Student: The target is a DUF2262 domain-containing protein from Bacillota, possibly just one domain of it: MKKEELLTLWKGKNWENSIGGIYFVSHKFESELHFNFTGYTEEDISSIPYCFMEKLANEINVLDQKAHQIVKDKCSHASTETLDLTDVPLDHNNCNAAVASGYQVGNAPDNQFSFYAKDDNVSKLKLTNVIFDISGCYNVFSLGYYVGEFPAGELYFLVKFDDDFQPDSELIYEIY

The starting design is a 73-residue minibinder: MPEVSKPFDFGDGVRLRIRGEMNDPRVIAAIELLDDLAELARSMSEDDRRTFAERVAELLSDEFEVDLQYLDR

A model of the two together, with the target as the first chain:
């Protein structure tokens, strides 16, 4: 896939191209969507079929819904499993297992973990990133969701997808 | 407690990833040290950088879950 085809498809202006990879912001939607191609060169991008990225663009809203279901299921499962967390106060205001008890993990505005503590609040989770990693550590790609500030950086939820656009059920917690 | 992941760019596609509990002060301290070590590694030659990264990963692996990756060829 050529640079200009990729940017046109996602309504990006230009990309940043460095040793760390390729990055651009898409203006295809109301909110900015950040594309991270970690470890990719321009040659690596050229190997991506246009039809794959076109399908991703056409299905992105469906994929976002699938990712929300993964987060919602994880929060529901964490509530059940937190019965095994003896010293953690039971608090349904936070969707993360360790933080689902209402503990704030930093000075994040509006305490992002308590924001997702209720099932309804998971639907308010905004897609912020589409991430391709040359190592394959996120399967084919992942959808990323900024959660908030953490002591060591910014916390994201990541949901991995395969080449059939099916999500992995494991929710990834990553700090950048 | 959830397990978080943090990658560190050592330069030229050398990446070290640490995993640990979100609220573990030992993990937080290791992350702060790794920030400094990654910055140092980025000033090294390619061969020195890889040797350094491998040594760092070896030293940390007794106490932490670390994963050394090479993103370039």
């Amino acid at each position: 896939m050529k640079k200009e085809e990729l940017l046109t498809l996602w309504k990006g202006k230009n990309w940043e191209n460095s040793i760390g990879g390729i990055y651009f912001v898409s203006h295809k939607f109301e909110s900015e969507l950040h594309f991270n191609f970690t470890g990719y060169t321009e040659e690596d991008i050229s190997s991506i079929p246009y039809c794959f990225m076109e399908k991703l663009a056409n299905e992105i809203n469906v994929l976002d819904q699938k990712a929300h279901q993964i987060v919602k299921d994880k929060c529901s499962h964490a509530s059940t499993e937190t019965l095994d967390l003896t010293d953690v106060p039971l608090d349904h205001n936070n969707c993360n297992a360790a933080v689902a008890s209402g503990y704030q993990v930093g000075n994040a505005p509006d305490n992002q973990f308590s924001f997702y503590a209720k099932d309804d609040n998971v639907s308010k989770l905004k897609l912020t990133n589409v991430i391709f990693d040359i190592s394959g550590c996120y399967n084919v790609f992942s959808l990323g969701y900024y959660v908030g500030e953490f002591p060591a950086g910014e916390l994201y939820f990541l949901v991995k997808f395969d080449d059939d656009f099916q999500p992995d059920s494991e929710l990834i917690y990553e700090i950048y | 407690m959830p397990e978080v992941s943090k990658p560190f760019d050592f330069g030229d596609g050398v990446r070290l990833r640490i995993r640990g509990e979100m609220n573990d002060p030992r993990v937080i301290a290791a992350i702060e040290l790794l920030d400094d070590l990654a910055e140092l590694a980025r000033s090294m030659s390619e061969d020195d950088r890889r040797t350094f990264a491998e040594r760092v990963a070896e030293l940390l692996s007794d106490e932490f879950e670390v994963d050394l990756q090479y993103l370039d060829r």

How does it sit?

Tutor: The binder's first strand runs along the target's last, with S5 hydrogen-bonding backbone to backbone with target Y173 and I175, and P2, V4, K6 and P7 resting against that stretch. On the second strand, R15 forms a salt bridge with target D133 and a hydrogen bond with S135, while R17 does likewise with E174 and Y138. Binder M22 meets target F113 and F150, I31 meets A152, and L71 meets I134. All structures and binding changes here are computed, not measured.

Student: Each round builds on the best design so far, the template. Would you expect V4I/R15Y to destabilise the complex?

Tutor: Yes, it is likely much destabilised. The variant has no reliable placement on the target. Tyrosine cannot replace R15's charge pairing with target D133, and isoleucine adds bulk beside target Y173 and I175. Either could be responsible.

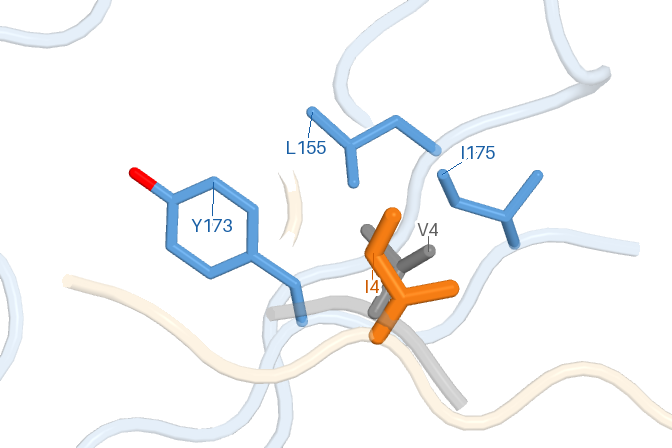
V4I near target L155, Y173 and I175, with the old side chain gray, the new one orange and target residues blue. In every panel, a dashed line is a polar contact in that particular model; the text counts only contacts that most of the models share.

Student: Give me a call on E3Q/L71A: keep, cut, or indifferent?

Tutor: Cut; predicted binding worsens, and the pose becomes uncertain. E3 only grazes target Y173, while L71, on the third strand, lies against I134. Alanine may be too short to reach, though the substitutions aren't separated.

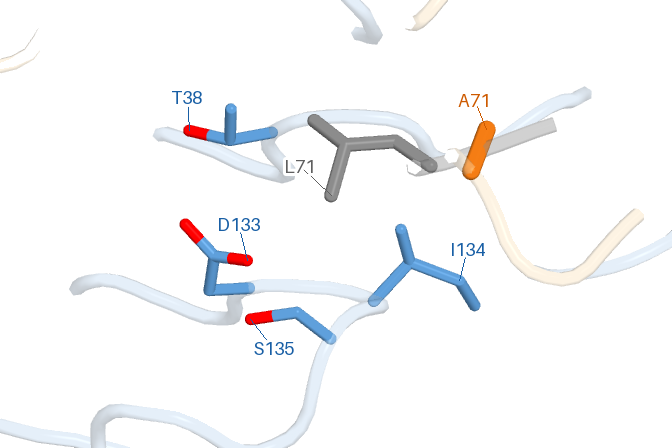
L71A laid onto the template's pose, near target T38, D133, I134 and S135.

Student: Is E3F/I28E expected to increase affinity?

Tutor: No, a decrease is expected, with no dependable pose. I28, in the first helix, just brushes target P151. A charge beside that nonpolar ring could be costly, but so could the bulk of F3.

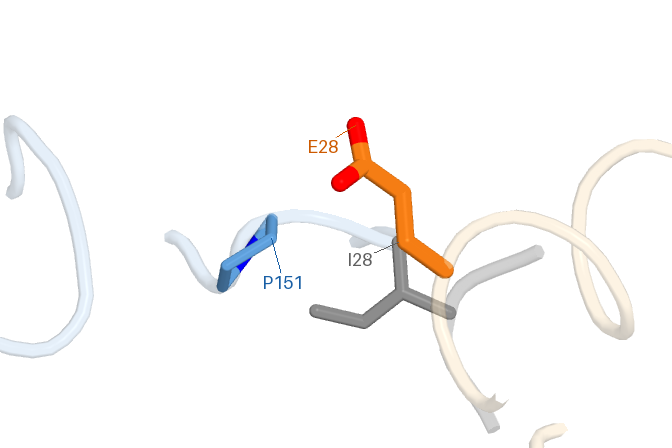
I28E laid onto the template's pose, near target P151.

Student: Does S5D/L71R retain, exceed, or fall short of the template's binding?

Tutor: It falls far short in the prediction, and its placement is unresolved. Aspartate suits strands poorly and would sit near the target's acidic E174, while arginine brings charge to the greasy contact with I134. Both are plausible causes.

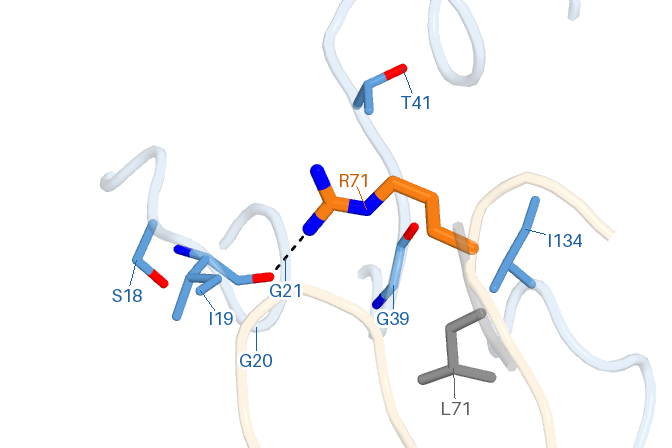
L71R near target I19, G20, G39 and I134.

Student: Would K6E/L71F destabilise the complex?

Tutor: Yes, severely, by prediction, leaving no trustworthy pose. K6E reverses a charge beside target I175, and L71F puts a rigid ring where leucine meets I134. Their effects can't be told apart.

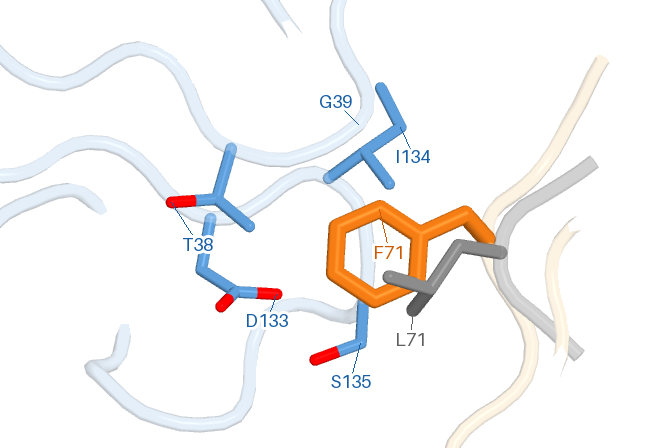
L71F laid onto the template's pose, near target T38, D133, I134 and S135.

Student: Keep, cut, or indifferent on M1S?

Tutor: Cut; modelled binding worsens sharply, and the binder finds no clear position. M1, at the tip of the chain, has no lasting target contact, so the contacts don't explain this.

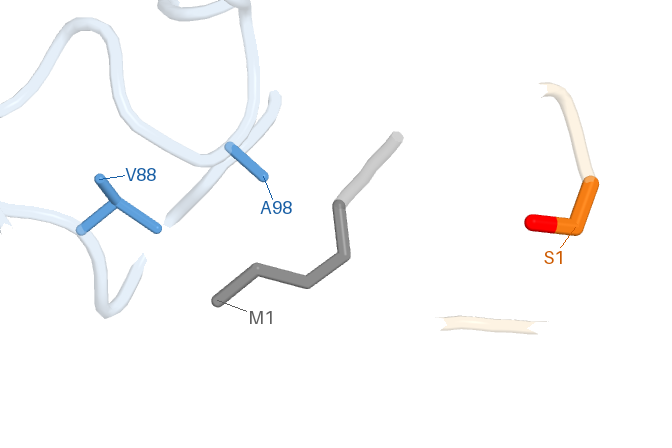
M1S laid onto the template's pose, near target V88 and A98.

Student: Should K6F increase affinity?

Tutor: No, essentially no change is expected, so the template stays. Phenylalanine leans on target I175 as lysine does, suggesting that nonpolar contact can suffice here without a positive charge. The pose shifts, bringing binder V4 and S5 against target E174, with a hydrogen bond from S5, but for no net gain.

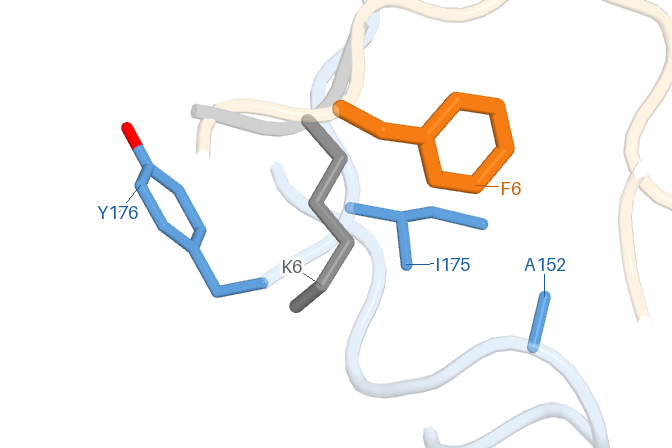
K6F near target A152, I175 and Y176.

Student: How does R15F compare with the template?

Tutor: It falls far short in predicted binding, with no credible pose. Phenylalanine can supply neither the salt bridge to target D133 nor the hydrogen bond to S135. This substitution stands alone, so losing the arginine could also account for the V4I/R15Y result.

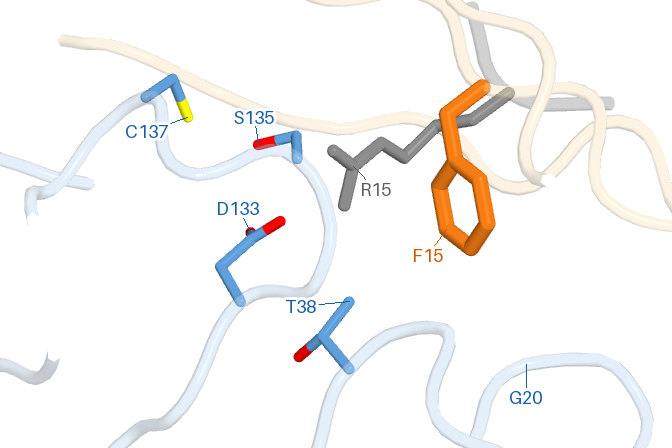
R15F near target T38, D133, S135 and C137.

Student: Would you expect P7T to destabilise the complex?

Tutor: No, it is likely stabilised, and this becomes the template. Proline rests against target E174 and Y176, whereas threonine only skims Y138 and E174. The pose shifts: binder S5 hydrogen-bonds to E174, and the terminal R73 forms a salt bridge with target D44 and settles against I134, which L71 leaves. Threonine suits a strand better than proline, so the benefit may come from letting the binder reseat.

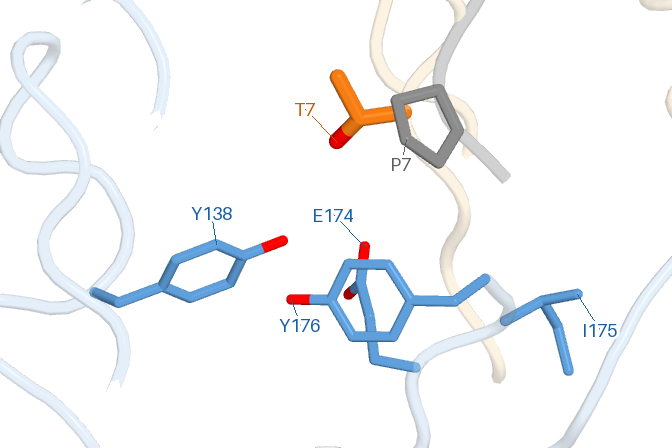
P7T near target Y138, E174, I175 and Y176.

Student: What's your call on I31M/Y70I?

Tutor: Keep; predicted binding improves, and both join P7T in the template. In the first helix, I31 contacts target A152, while the longer, flexible methionine also reaches I175. Position 70 makes no steady contact either way. Binder R73 gains a hydrogen bond to the backbone of target G39, and R17 loses its salt bridge to E174. Methionine's reach is a tempting explanation, but Y70I may contribute.

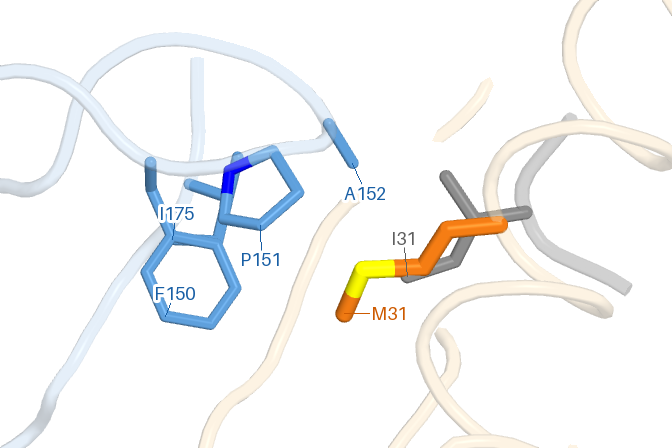
I31M near target F150, P151, A152 and I175.

Student: Is S5Q/D12F expected to raise affinity?

Tutor: No, a decrease is expected. Q5 keeps serine's hydrogen bonds and adds packing with target I172 and E174, while F12 loses aspartate's faint touch on I19. Binder R15 picks up a hydrogen bond to S135, but R17 loses its bond to Y138, and V4 and M31 both come off I175. Those losses may outweigh the local gains.

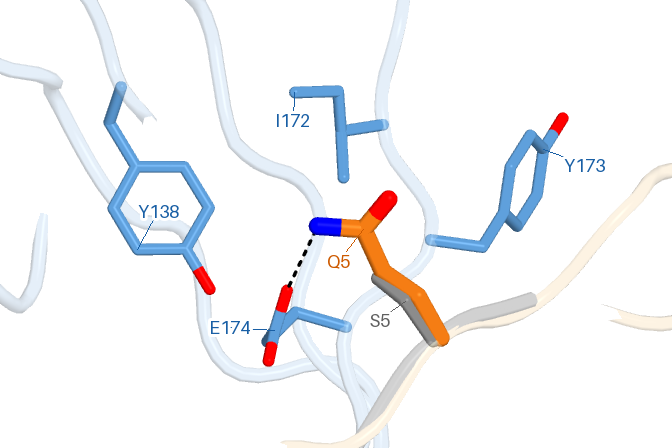
S5Q near target Y138, I172, Y173 and E174.

Student: Does M31S/R73N retain, exceed, or fall short of the template's binding?

Tutor: It is predicted to fall far short, and no convincing pose emerges. Serine lacks methionine's nonpolar reach to target A152 and I175. Asparagine is shorter than arginine and uncharged, so it cannot form the salt bridge with D44 and may miss G39 and I134. Either loss could matter.

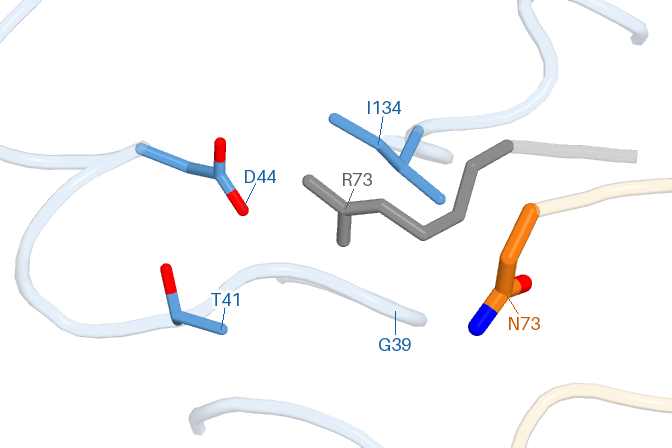
R73N laid onto the template's pose, near target G39, T41, D44 and I134.

Student: Would E3L destabilise the complex?

Tutor: Yes, it is likely greatly destabilised. Glutamate hardly reaches target Y173, whereas leucine contacts Y176 in a shifted pose. Binder V4 loses target I175, and M22 loses F150 and L155. The new greasy contact seems to come at the expense of established packing.

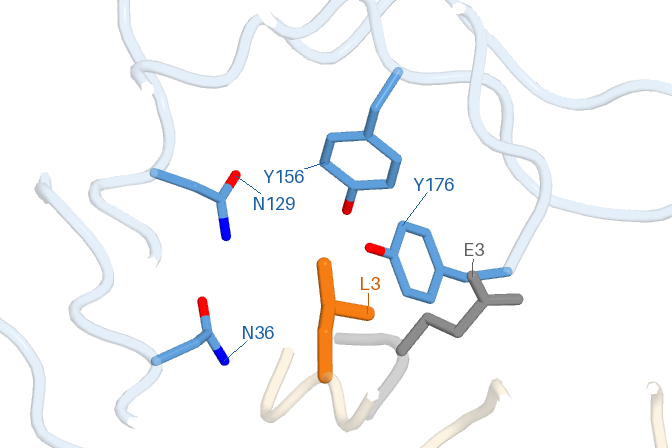
E3L, with the old binder laid onto the new pose, near target N36, N129, Y156 and Y176.

Student: Keep, cut, or indifferent on P2Q/K6R?

Tutor: Cut; computed binding worsens. Q2 lies against target Y173 as proline does, and R6 preserves lysine's contact with I175 and its hydrogen bond to the A152 backbone. The unchanged contacts leave the decline unexplained.

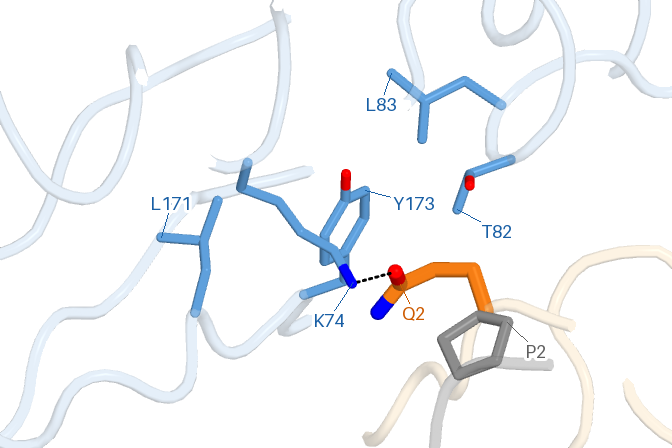
P2Q near target K74, T82, L83, L171 and Y173.

Student: Is S5H/E32L expected to increase affinity?

Tutor: Yes, an increase is expected, and both are carried forward. H5 keeps the backbone pairing with target Y173 and I175 but drops serine's hydrogen bond to E174. In the first helix, E32 has no steady contact, while L32 nestles against target A152. Binder R17 regains its salt bridge to E174, although L71 loses target C137 and R73 loses G39. More nonpolar cover for A152 plausibly helps, but neither substitution is isolated.

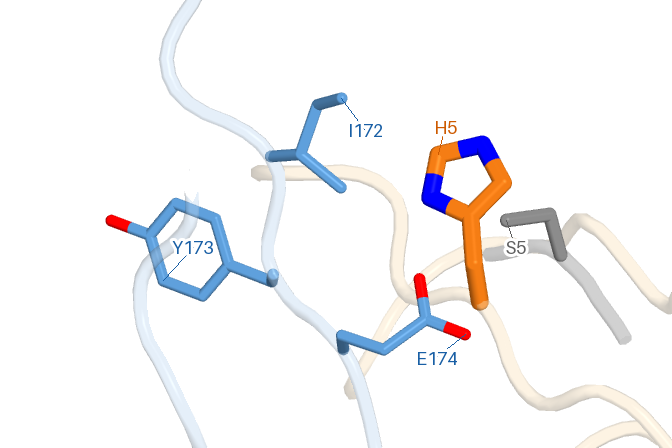
S5H near target I172, Y173 and E174.

Student: Which design is best overall?

Tutor: The one carrying S5H/P7T/I31M/E32L/Y70I, with a confidently modelled interface and far better predicted binding than the start: MPEVHKTFDFGDGVRLRIRGEMNDPRVIAAMLLLDDLAELARSMSEDDRRTFAERVAELLSDEFEVDLQILDR

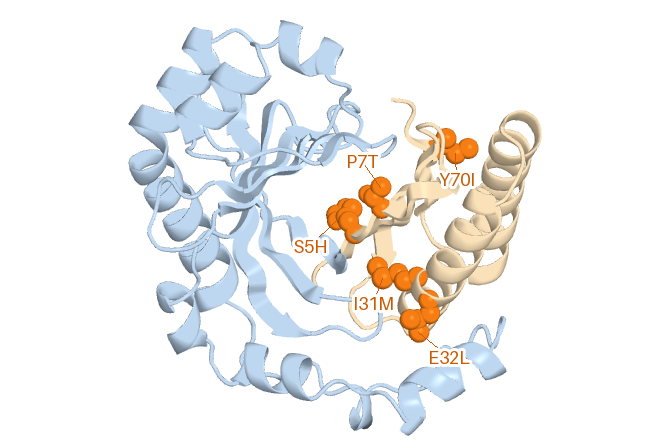
The whole final complex, with the target pale blue, the binder pale orange and side chains that differ from the start as orange spheres.

Student: So what does this target want from a binder?

Tutor: The predictions favor a strand paired with target Y173 and I175 through the backbone of binder position 5, with P2, V4 and K6 packed alongside. Position 6 also tolerates phenylalanine, and position 7 does better with threonine than proline.

They favor arginines facing the target's acids: R15 at D133, R17 at E174 and Y138, and R73 at D44 and against I134. Only R15 is tested alone.

They also favor nonpolar side chains on the helix: I28 against target Y103, F150 and P151, M31 against A152 and I175, and L32 against A152, with M22 in the nearby loop on F150 and Y173.

They argue against aromatics at 15, leucine at 3 and, for unclear reasons, serine at 1. With less certainty, because the substitutions come in pairs, avoid replacing L71, putting an acid at 5, 6 or 28, or swapping M31 or R73 for a short polar residue.